# Shaping a minibinder against a bacterial GH3 protein

An arginine, long and positively charged, sits on a strand of our target directly beside a leucine. Around this pair lie further strands, loops and helices that mix charged and nonpolar side chains. The target is a bacterial protein annotated as GH3 auxin-responsive promoter, and the binder is a 90-residue miniprotein.

Target sequence: MNSFKNDWMNYWEERQEDFNTECLAELERFTQATKCPIETQQNVLRDVISVSKESLHWQERGYSHVSDVDDYRKTLPIMRYDDFIPLIEREIRTKGGVLTCSPVLRWLKTSGTTGIPKRVPYTLHWMLNYRIPAMKAMWGTYIRLHPNILSNPYATLDTQTVRENAQDHILGFHSSQLAIAIRG

Starting binder: DVGATIKVILLDSHGDPIRIIIDIYSDGTLSVRVKLKDTEVDPIKYVKKNGNRYLVIFRIEDDHGEESAIVIQIKINSKNKPTPQAYIID

Modelled complex:
Amino acid sequence: MNSFKNDWMNYWEERQEDFNTECLAELERFTQATKCPIETQQNVLRDVISVSKESLHWQERGYSHVSDVDDYRKTLPIMRYDDFIPLIEREIRTKGGVLTCSPVLRWLKTSGTTGIPKRVPYTLHWMLNYRIPAMKAMWGTYIRLHPNILSNPYATLDTQTVRENAQDHILGFHSSQLAIAIRG
Amino acid sequence: DVGATIKVILLDSHGDPIRIIIDIYSDGTLSVRVKLKDTEVDPIKYVKKNGNRYLVIFRIEDDHGEESAIVIQIKINSKNKPTPQAYIID
Repeated sequence: MNSFKNDWMNYWEERQEDFNTECLAELERFTQATKCPIETQQNVLRDVISVSKESLHWQERGYSHVSDVDDYRKTLPIMRYDDFIPLIEREIRTKGGVLTCSPVLRWLKTSGTTGIPKRVPYTLHWMLNYRIPAMKAMWGTYIRLHPNILSNPYATLDTQTVRENAQDHILGFHSSQLAIAIRG
Repeated sequence: DVGATIKVILLDSHGDPIRIIIDIYSDGTLSVRVKLKDTEVDPIKYVKKNGNRYLVIFRIEDDHGEESAIVIQIKINSKNKPTPQAYIID
């Protein structure tokens, strides 16, 4: 463990500037989005539509004309999780392409109170376009006040939140720190 | 002809190391080797290059039968050095 800590400090000294710049840029993007919430929500919906548009379920239901909020509200039914169960089972069996055209990296189980856990897809599209940018923006708020915060391997405050929220327990020190790249 | 070698260490949910070695060749292709504790494995991997960015994705199964997805983004920074950012989803 001491070797890992020393390797982390050497890695971080070389990369801190670039990582901090990326986090502050994502914080700025997030900040600007908060100034245009309606437009931002519409853009998020269009993005969600774009990864679903060629999925088998959307093709079979005839949703291909849906392109904005109004089309979505008029066309897609309100559904409960139970309505999705056959589609989720099919998505797992076919290894993708039914509900979304994005690769599914993992099926998360919710901490269901009903005794039957619900499965939620953790997709590559969501990870790259939403989870990672959000984590970087959050780290940007800390980095702005404490530029060297990630040089300390005991900076685990956000890891406890991630650990409690998912079985992807912060990946040790690294899902909230993002990069554990050790040079040989 | 190898242009760069990147070593990435991740910890799984049990605190065990996952060692990943990525060789970036001069033609832009990648070789990815993965070692779980002391055992080398050869997972099926997805590699995509877009400009100065590489995306490497693969899944591993630990000795407890638990599957993890690993996503590595590599960006060539302004100093012409590869800078990996790695994530594990277990």

All structures and binding effects here are model predictions, and experiments might show otherwise. Each variant is compared with the template, the best design so far.

## 1. E66D+D90S

Against the starting design, E66D+D90S is predicted to give a better binder. The start has no reliable placement on the target. Now Ser90, on binder strand 7, makes a backbone hydrogen bond with target Arg106, while Asp66 on strand 6 grazes target Arg163. Neither substitution can be credited alone. This variant becomes the template.

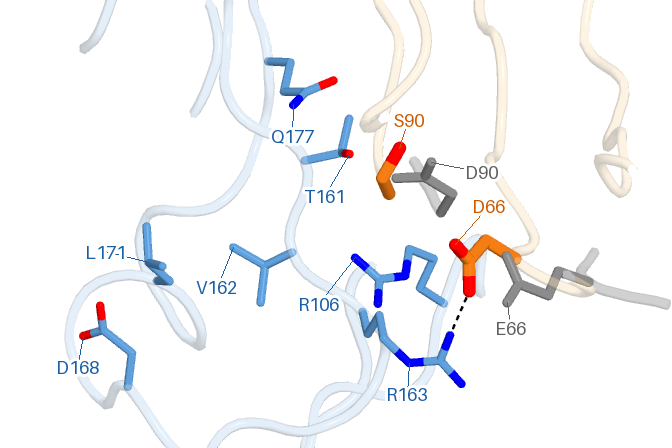
D90S and E66D near target Arg106 and Arg163, with old side chains gray, new ones orange and target residues blue. Throughout, dashed lines are the polar contacts of just the one model drawn; the text counts only contacts that most of the models share.

## 2. L11M+Q73K+Y87V

In terms of predicted binding, L11M+Q73K+Y87V is a large step backward. In the template, Leu11 rests on target Phe4, Gln73 on target Leu128, and Tyr87 on target Met127 and Ile132. The variant finds no dependable pose. Valine may be too short to replace the tyrosine ring, though the other substitutions could also contribute.

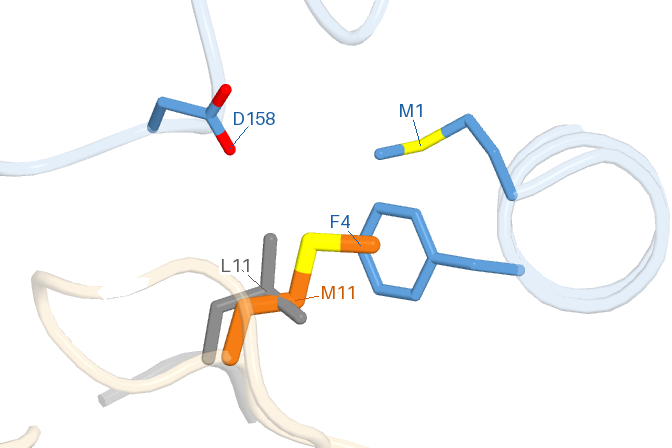
L11M laid onto the template's pose, near target Met1, Phe4 and Asp158.

## 3. R59Y+I89N+S90Q

The R59Y+I89N+S90Q variant is likely to bind far less avidly than the template. Arg59, on strand 5, normally hydrogen-bonds to the backbone of target Val104 and Leu105, and Ile89 lies against target Arg106, Tyr122 and Met127. These contacts and the Ser90 bond give way to an uncertain placement. A polar asparagine plausibly suits that largely nonpolar patch poorly.

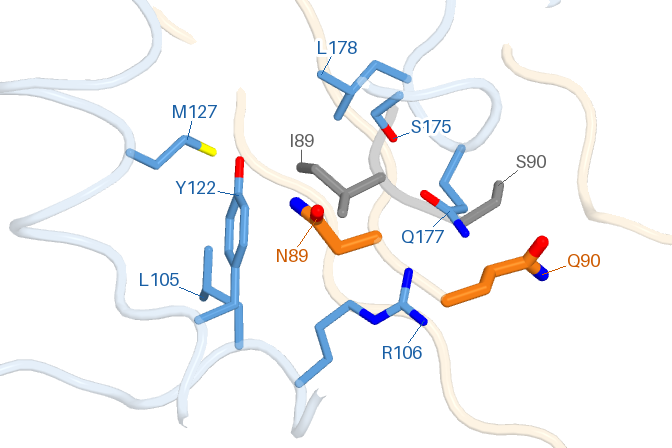
I89N and S90Q near target Arg106, Tyr122 and Met127.

## 4. V71T+I89A

Predicted binding after V71T+I89A is sharply reduced, with no settled pose. The template's Val71 and Ile89 both touch target Met127. Threonine swaps a methyl for a hydroxyl and alanine removes most of a side chain, so the pair probably weakens the hydrophobic cover over this methionine.

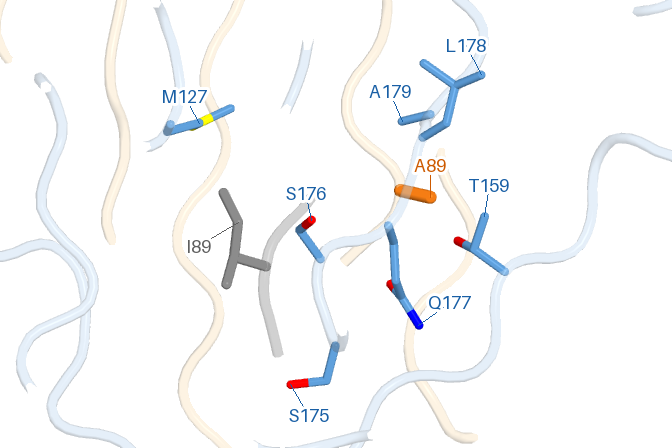
I89A laid onto the template's pose, near target Met127 and Leu178.

## 5. K81N+P84F

With the template as the baseline, K81N+P84F lowers predicted affinity. Asn81 removes a positive charge near target Arg183, which ought to help, but makes no lasting contact. Pro84 brushes target Tyr11 and Arg15, whereas Phe84 only brushes target Ser176. The binder shifts and its Gln73 leaves target Leu128, perhaps outweighing any electrostatic relief.

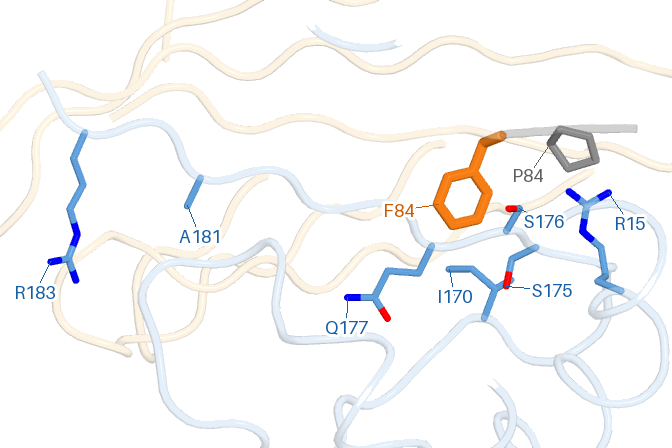
P84F near target Arg15, Ser176 and Gln177.

## 6. T5E+K7D+Q85E

What T5E+K7D+Q85E produces is tighter predicted binding. Gln85 hydrogen-bonds to target Glu22 and Lys136. In a shifted pose, Glu85 forms salt bridges with target Arg15 and Lys136 and leans on target Phe19. These charge pairs seem to outweigh repulsion from Glu22.

On strand 1, position 5 loses its faint contact with target Gly184, and position 7 trades a light touch on Ile182 for one on Leu178. Glu85 is thus the likeliest contributor, although it is not tested alone. This variant becomes the template.

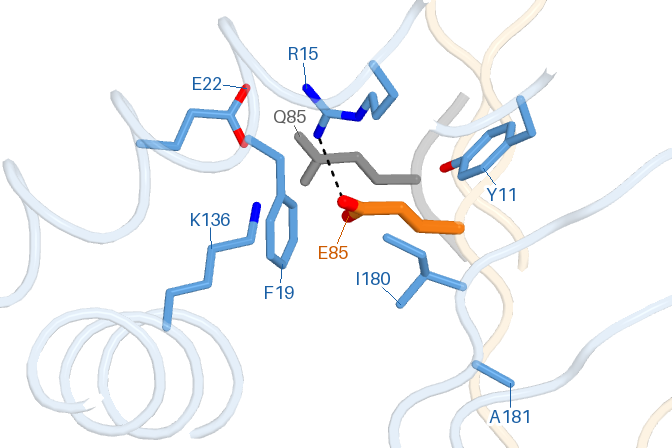
Q85E near target Arg15, Phe19, Glu22 and Lys136.

## 7. R59Q+A86Q+Y87W+I88T

Against the new template, R59Q+A86Q+Y87W+I88T is predicted to leave a much poorer binder, without a credible pose. Tyr87 fits against target Met127, Ile132 and Ile182, while its neighbors Ala86 and Ile88 only skim the surface. Tryptophan may crowd this site, but Arg59's hydrogen bonding is also at stake, so the cause is unresolved.

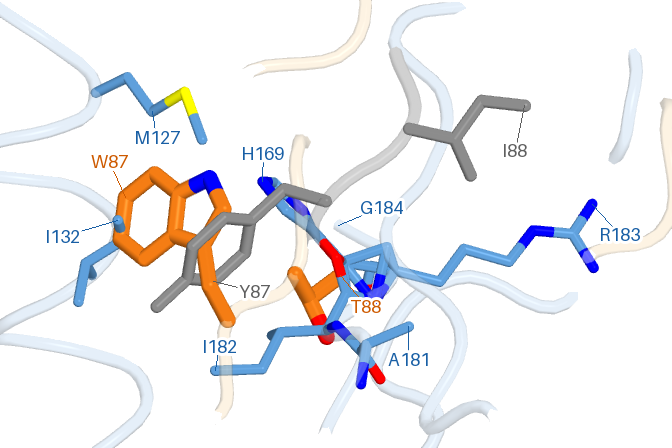
Y87W and I88T laid onto the template's pose, near target Met127, Ile132 and Ile182.

## 8. G3R+I89V

In modelled binding, G3R+I89V is neither a clear gain nor a clear loss. Position 3 stays off the target. Val89 keeps target Arg106 and Tyr122 but no longer reaches Met127, and binder Pro84 loses its backbone hydrogen bond to target Tyr11. A smaller branched hydrophobe apparently suffices at 89. The template is unchanged.

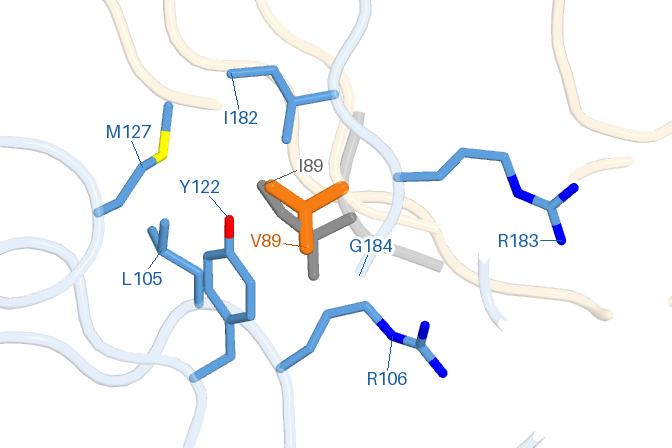
I89V near target Arg106, Tyr122 and Met127.

## 9. V8L+K75R+I88K

The V8L+K75R+I88K variant is likely to bind about as well as the template. Arg75 moves the salt bridge at that position from target Asp18 to Glu22. Leu8 newly grazes target Leu178, and Lys88 gives up isoleucine's faint contacts.

Elsewhere, binder Asn77 and Pro82 gain hydrogen bonds to target Asp18 and Arg15. However, Ala69 leaves target Arg106, Pro84 loses its bond to Tyr11, and Glu85 its bridge to Arg15. Gains and losses appear to cancel, and the template stays.

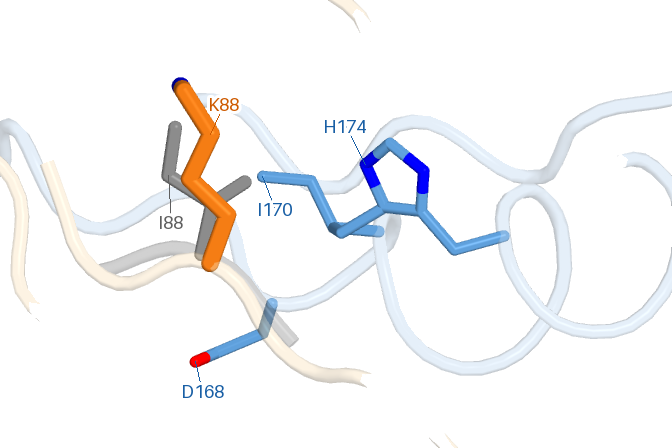
I88K near target Asp168, Ile170 and His174.

## 10. D7S+I9Q+P84E+I89E

Modelled binding after D7S+I9Q+P84E+I89E falls steeply, and the placement becomes unreliable. Asp7 and Ile9 have little or no target contact to lose. Pro84, however, nestles against target Tyr11, and Ile89 against Arg106, Tyr122 and Met127. Putting carboxylates at these packed positions probably costs more in shed water than a nearby arginine can repay.

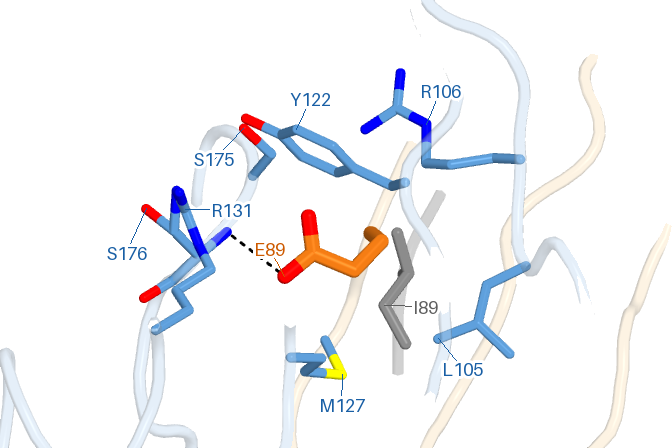
I89E near target Arg106, Tyr122 and Met127.

## 11. D7N+R59I+A69Q+N77H

Relative to the template, D7N+R59I+A69Q+N77H greatly lowers predicted affinity, and no clear pose emerges. Asp7 is peripheral, but isoleucine cannot supply Arg59's side-chain hydrogen bonding, and glutamine adds bulk where Ala69 meets target Leu105 and Arg106. Histidine may also disturb Asn77's bond to target Glu14. Any of these could matter.

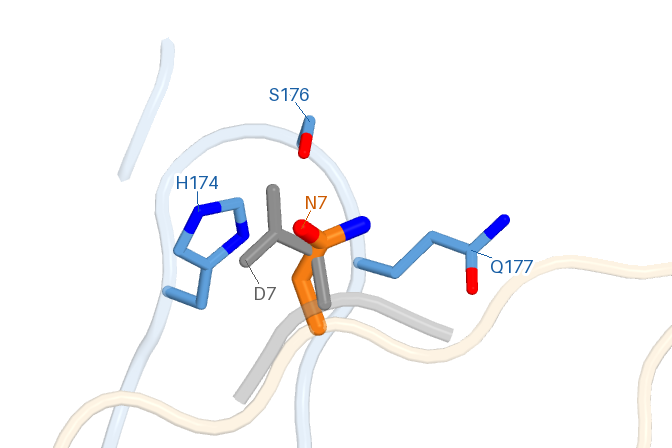
D7N laid onto the template's pose, near target His174, Ser176 and Gln177.

## 12. E5Q+L11A+K81F+Y87F

E5Q+L11A+K81F+Y87F produces much weaker predicted binding, with no trustworthy pose. Only Tyr87 has steady target contacts in the template, and phenylalanine preserves its ring. The contacts therefore explain little: the missing hydroxyl may matter, or the other substitutions may affect the binder's fold.

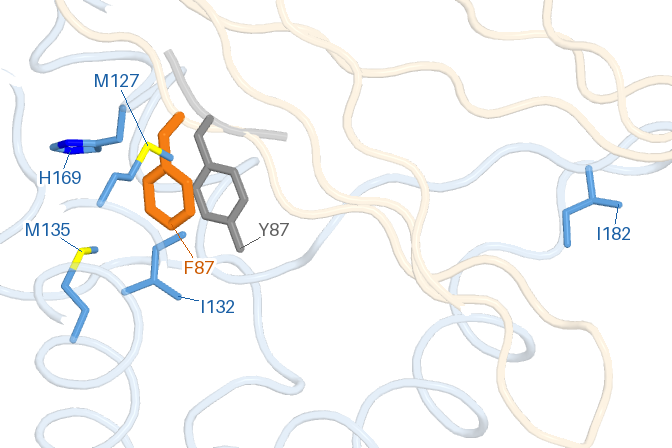
Y87F near target Met127, Ile132 and Ile182.

## 13. R59K+I88V

R59K+I88V is predicted to leave the binder about as good as the template. Lys59 retains the hydrogen bond to the backbone of target Leu105 but not Val104, and Val88 drops isoleucine's marginal contacts. The pose shifts, and Pro84's bond to target Tyr11 goes. Arginine itself thus seems dispensable at 59. We keep the template.

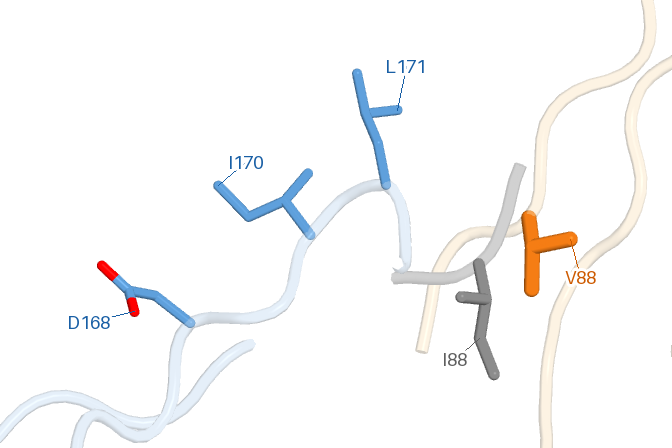
I88V near target Asp168, Ile170 and Leu171.

## 14. R19F+A69Q

For predicted binding, R19F+A69Q is a major setback, leaving the pose undetermined. Binder Arg19, on strand 2, has no steady target contact, whereas Ala69 sits against target Leu105 and Arg106. Both variants carrying A69Q fare badly, which suggests limited room there, although an effect of R19F cannot be excluded.

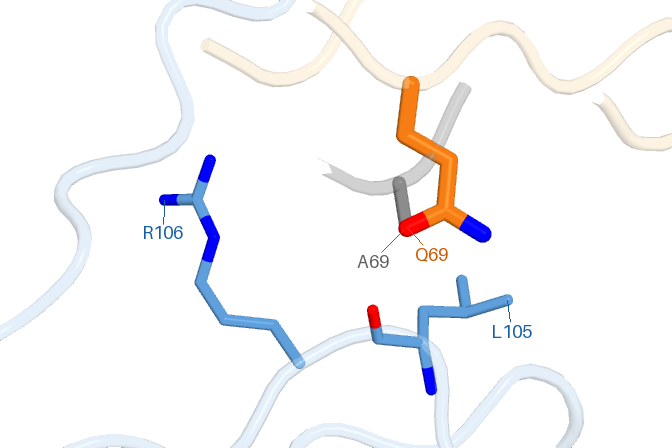
A69Q near target Leu105 and Arg106.

## 15. L10M+L11E+R59W+I89V

The L10M+L11E+R59W+I89V variant is likely to bind far more avidly than the template. Positions 10 and 11 previously lack steady contacts; now Met10 lies on target Ala179 and Glu11 grazes His174. Trp59 keeps hydrogen-bonding to the backbone of target Leu105, though not Val104, and also packs against Leu105 and Lys95. Val89 retains target Arg106 and Tyr122 while releasing Met127.

As the pose shifts, binder Glu67 gains a salt bridge with target Lys95, and Val71 reaches Leu124. Ala69 loses target Arg106, and Glu85 loses Phe19. Tryptophan's pairing of a broad ring with a hydrogen-bond donor is an attractive explanation, but no substitution is isolated. All are carried forward.

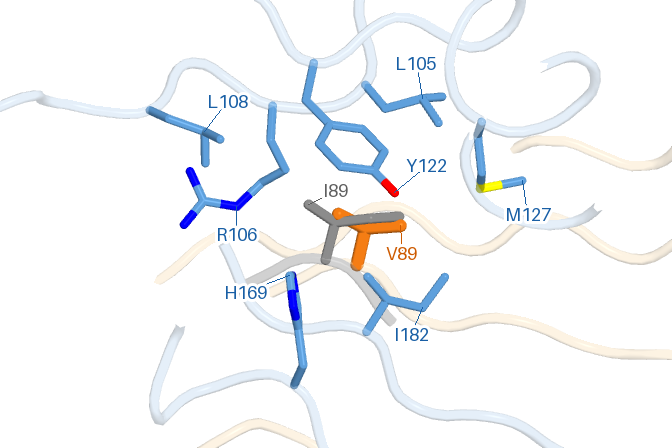
I89V near target Arg106, Tyr122 and Met127.

## The resulting design

Variant 15 is the best overall, combining the substitutions of variants 1, 6 and 15. It is predicted to bind far better than the start, with a confidently modelled interface.

Final binder: DVGAEIDVIMEDSHGDPIRIIIDIYSDGTLSVRVKLKDTEVDPIKYVKKNGNRYLVIFWIEDDHGDESAIVIQIKINSKNKPTPEAYIVS

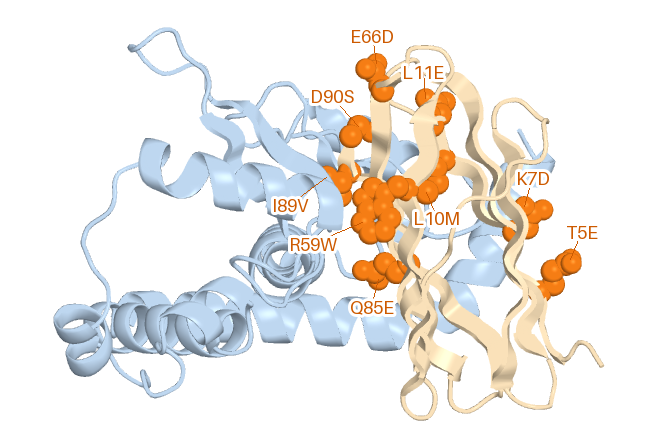
The whole final complex, with the target pale blue, the binder pale orange and side chains that differ from the start as orange spheres.

## What this target wants

The predictions favor an interface built on binder strand 7. Ala86, Ile88 and Ser90 pair backbone to backbone with the target stretch from Leu178 to Ile182. Between them, position 87 favors tyrosine against target Met127, Ile132 and Ile180, and position 89 favors valine or isoleucine against Arg106 and Tyr122.

Alongside, the favored binder covers target Leu105, Leu124 and Met127 with nonpolar side chains: Ile57, a small Ala69 and Val71. Position 59 favors a long hydrogen-bond donor that reaches the Leu105 backbone, with tryptophan in the best design. Met10 covers target Ala179, and Pro84 fits against Tyr11.

Complementary charges complete the predicted interface. Binder Glu85 meets target Arg15 and Lys136, Glu67 meets Lys95, Lys75 meets Asp18, and Lys79 meets Glu14, which Asn77 also hydrogen-bonds.

The predictions argue against polar or very small residues at 89, glutamine at 69, and replacing Tyr87 or Pro84. Each warning comes from variants with several substitutions, so it remains an inference.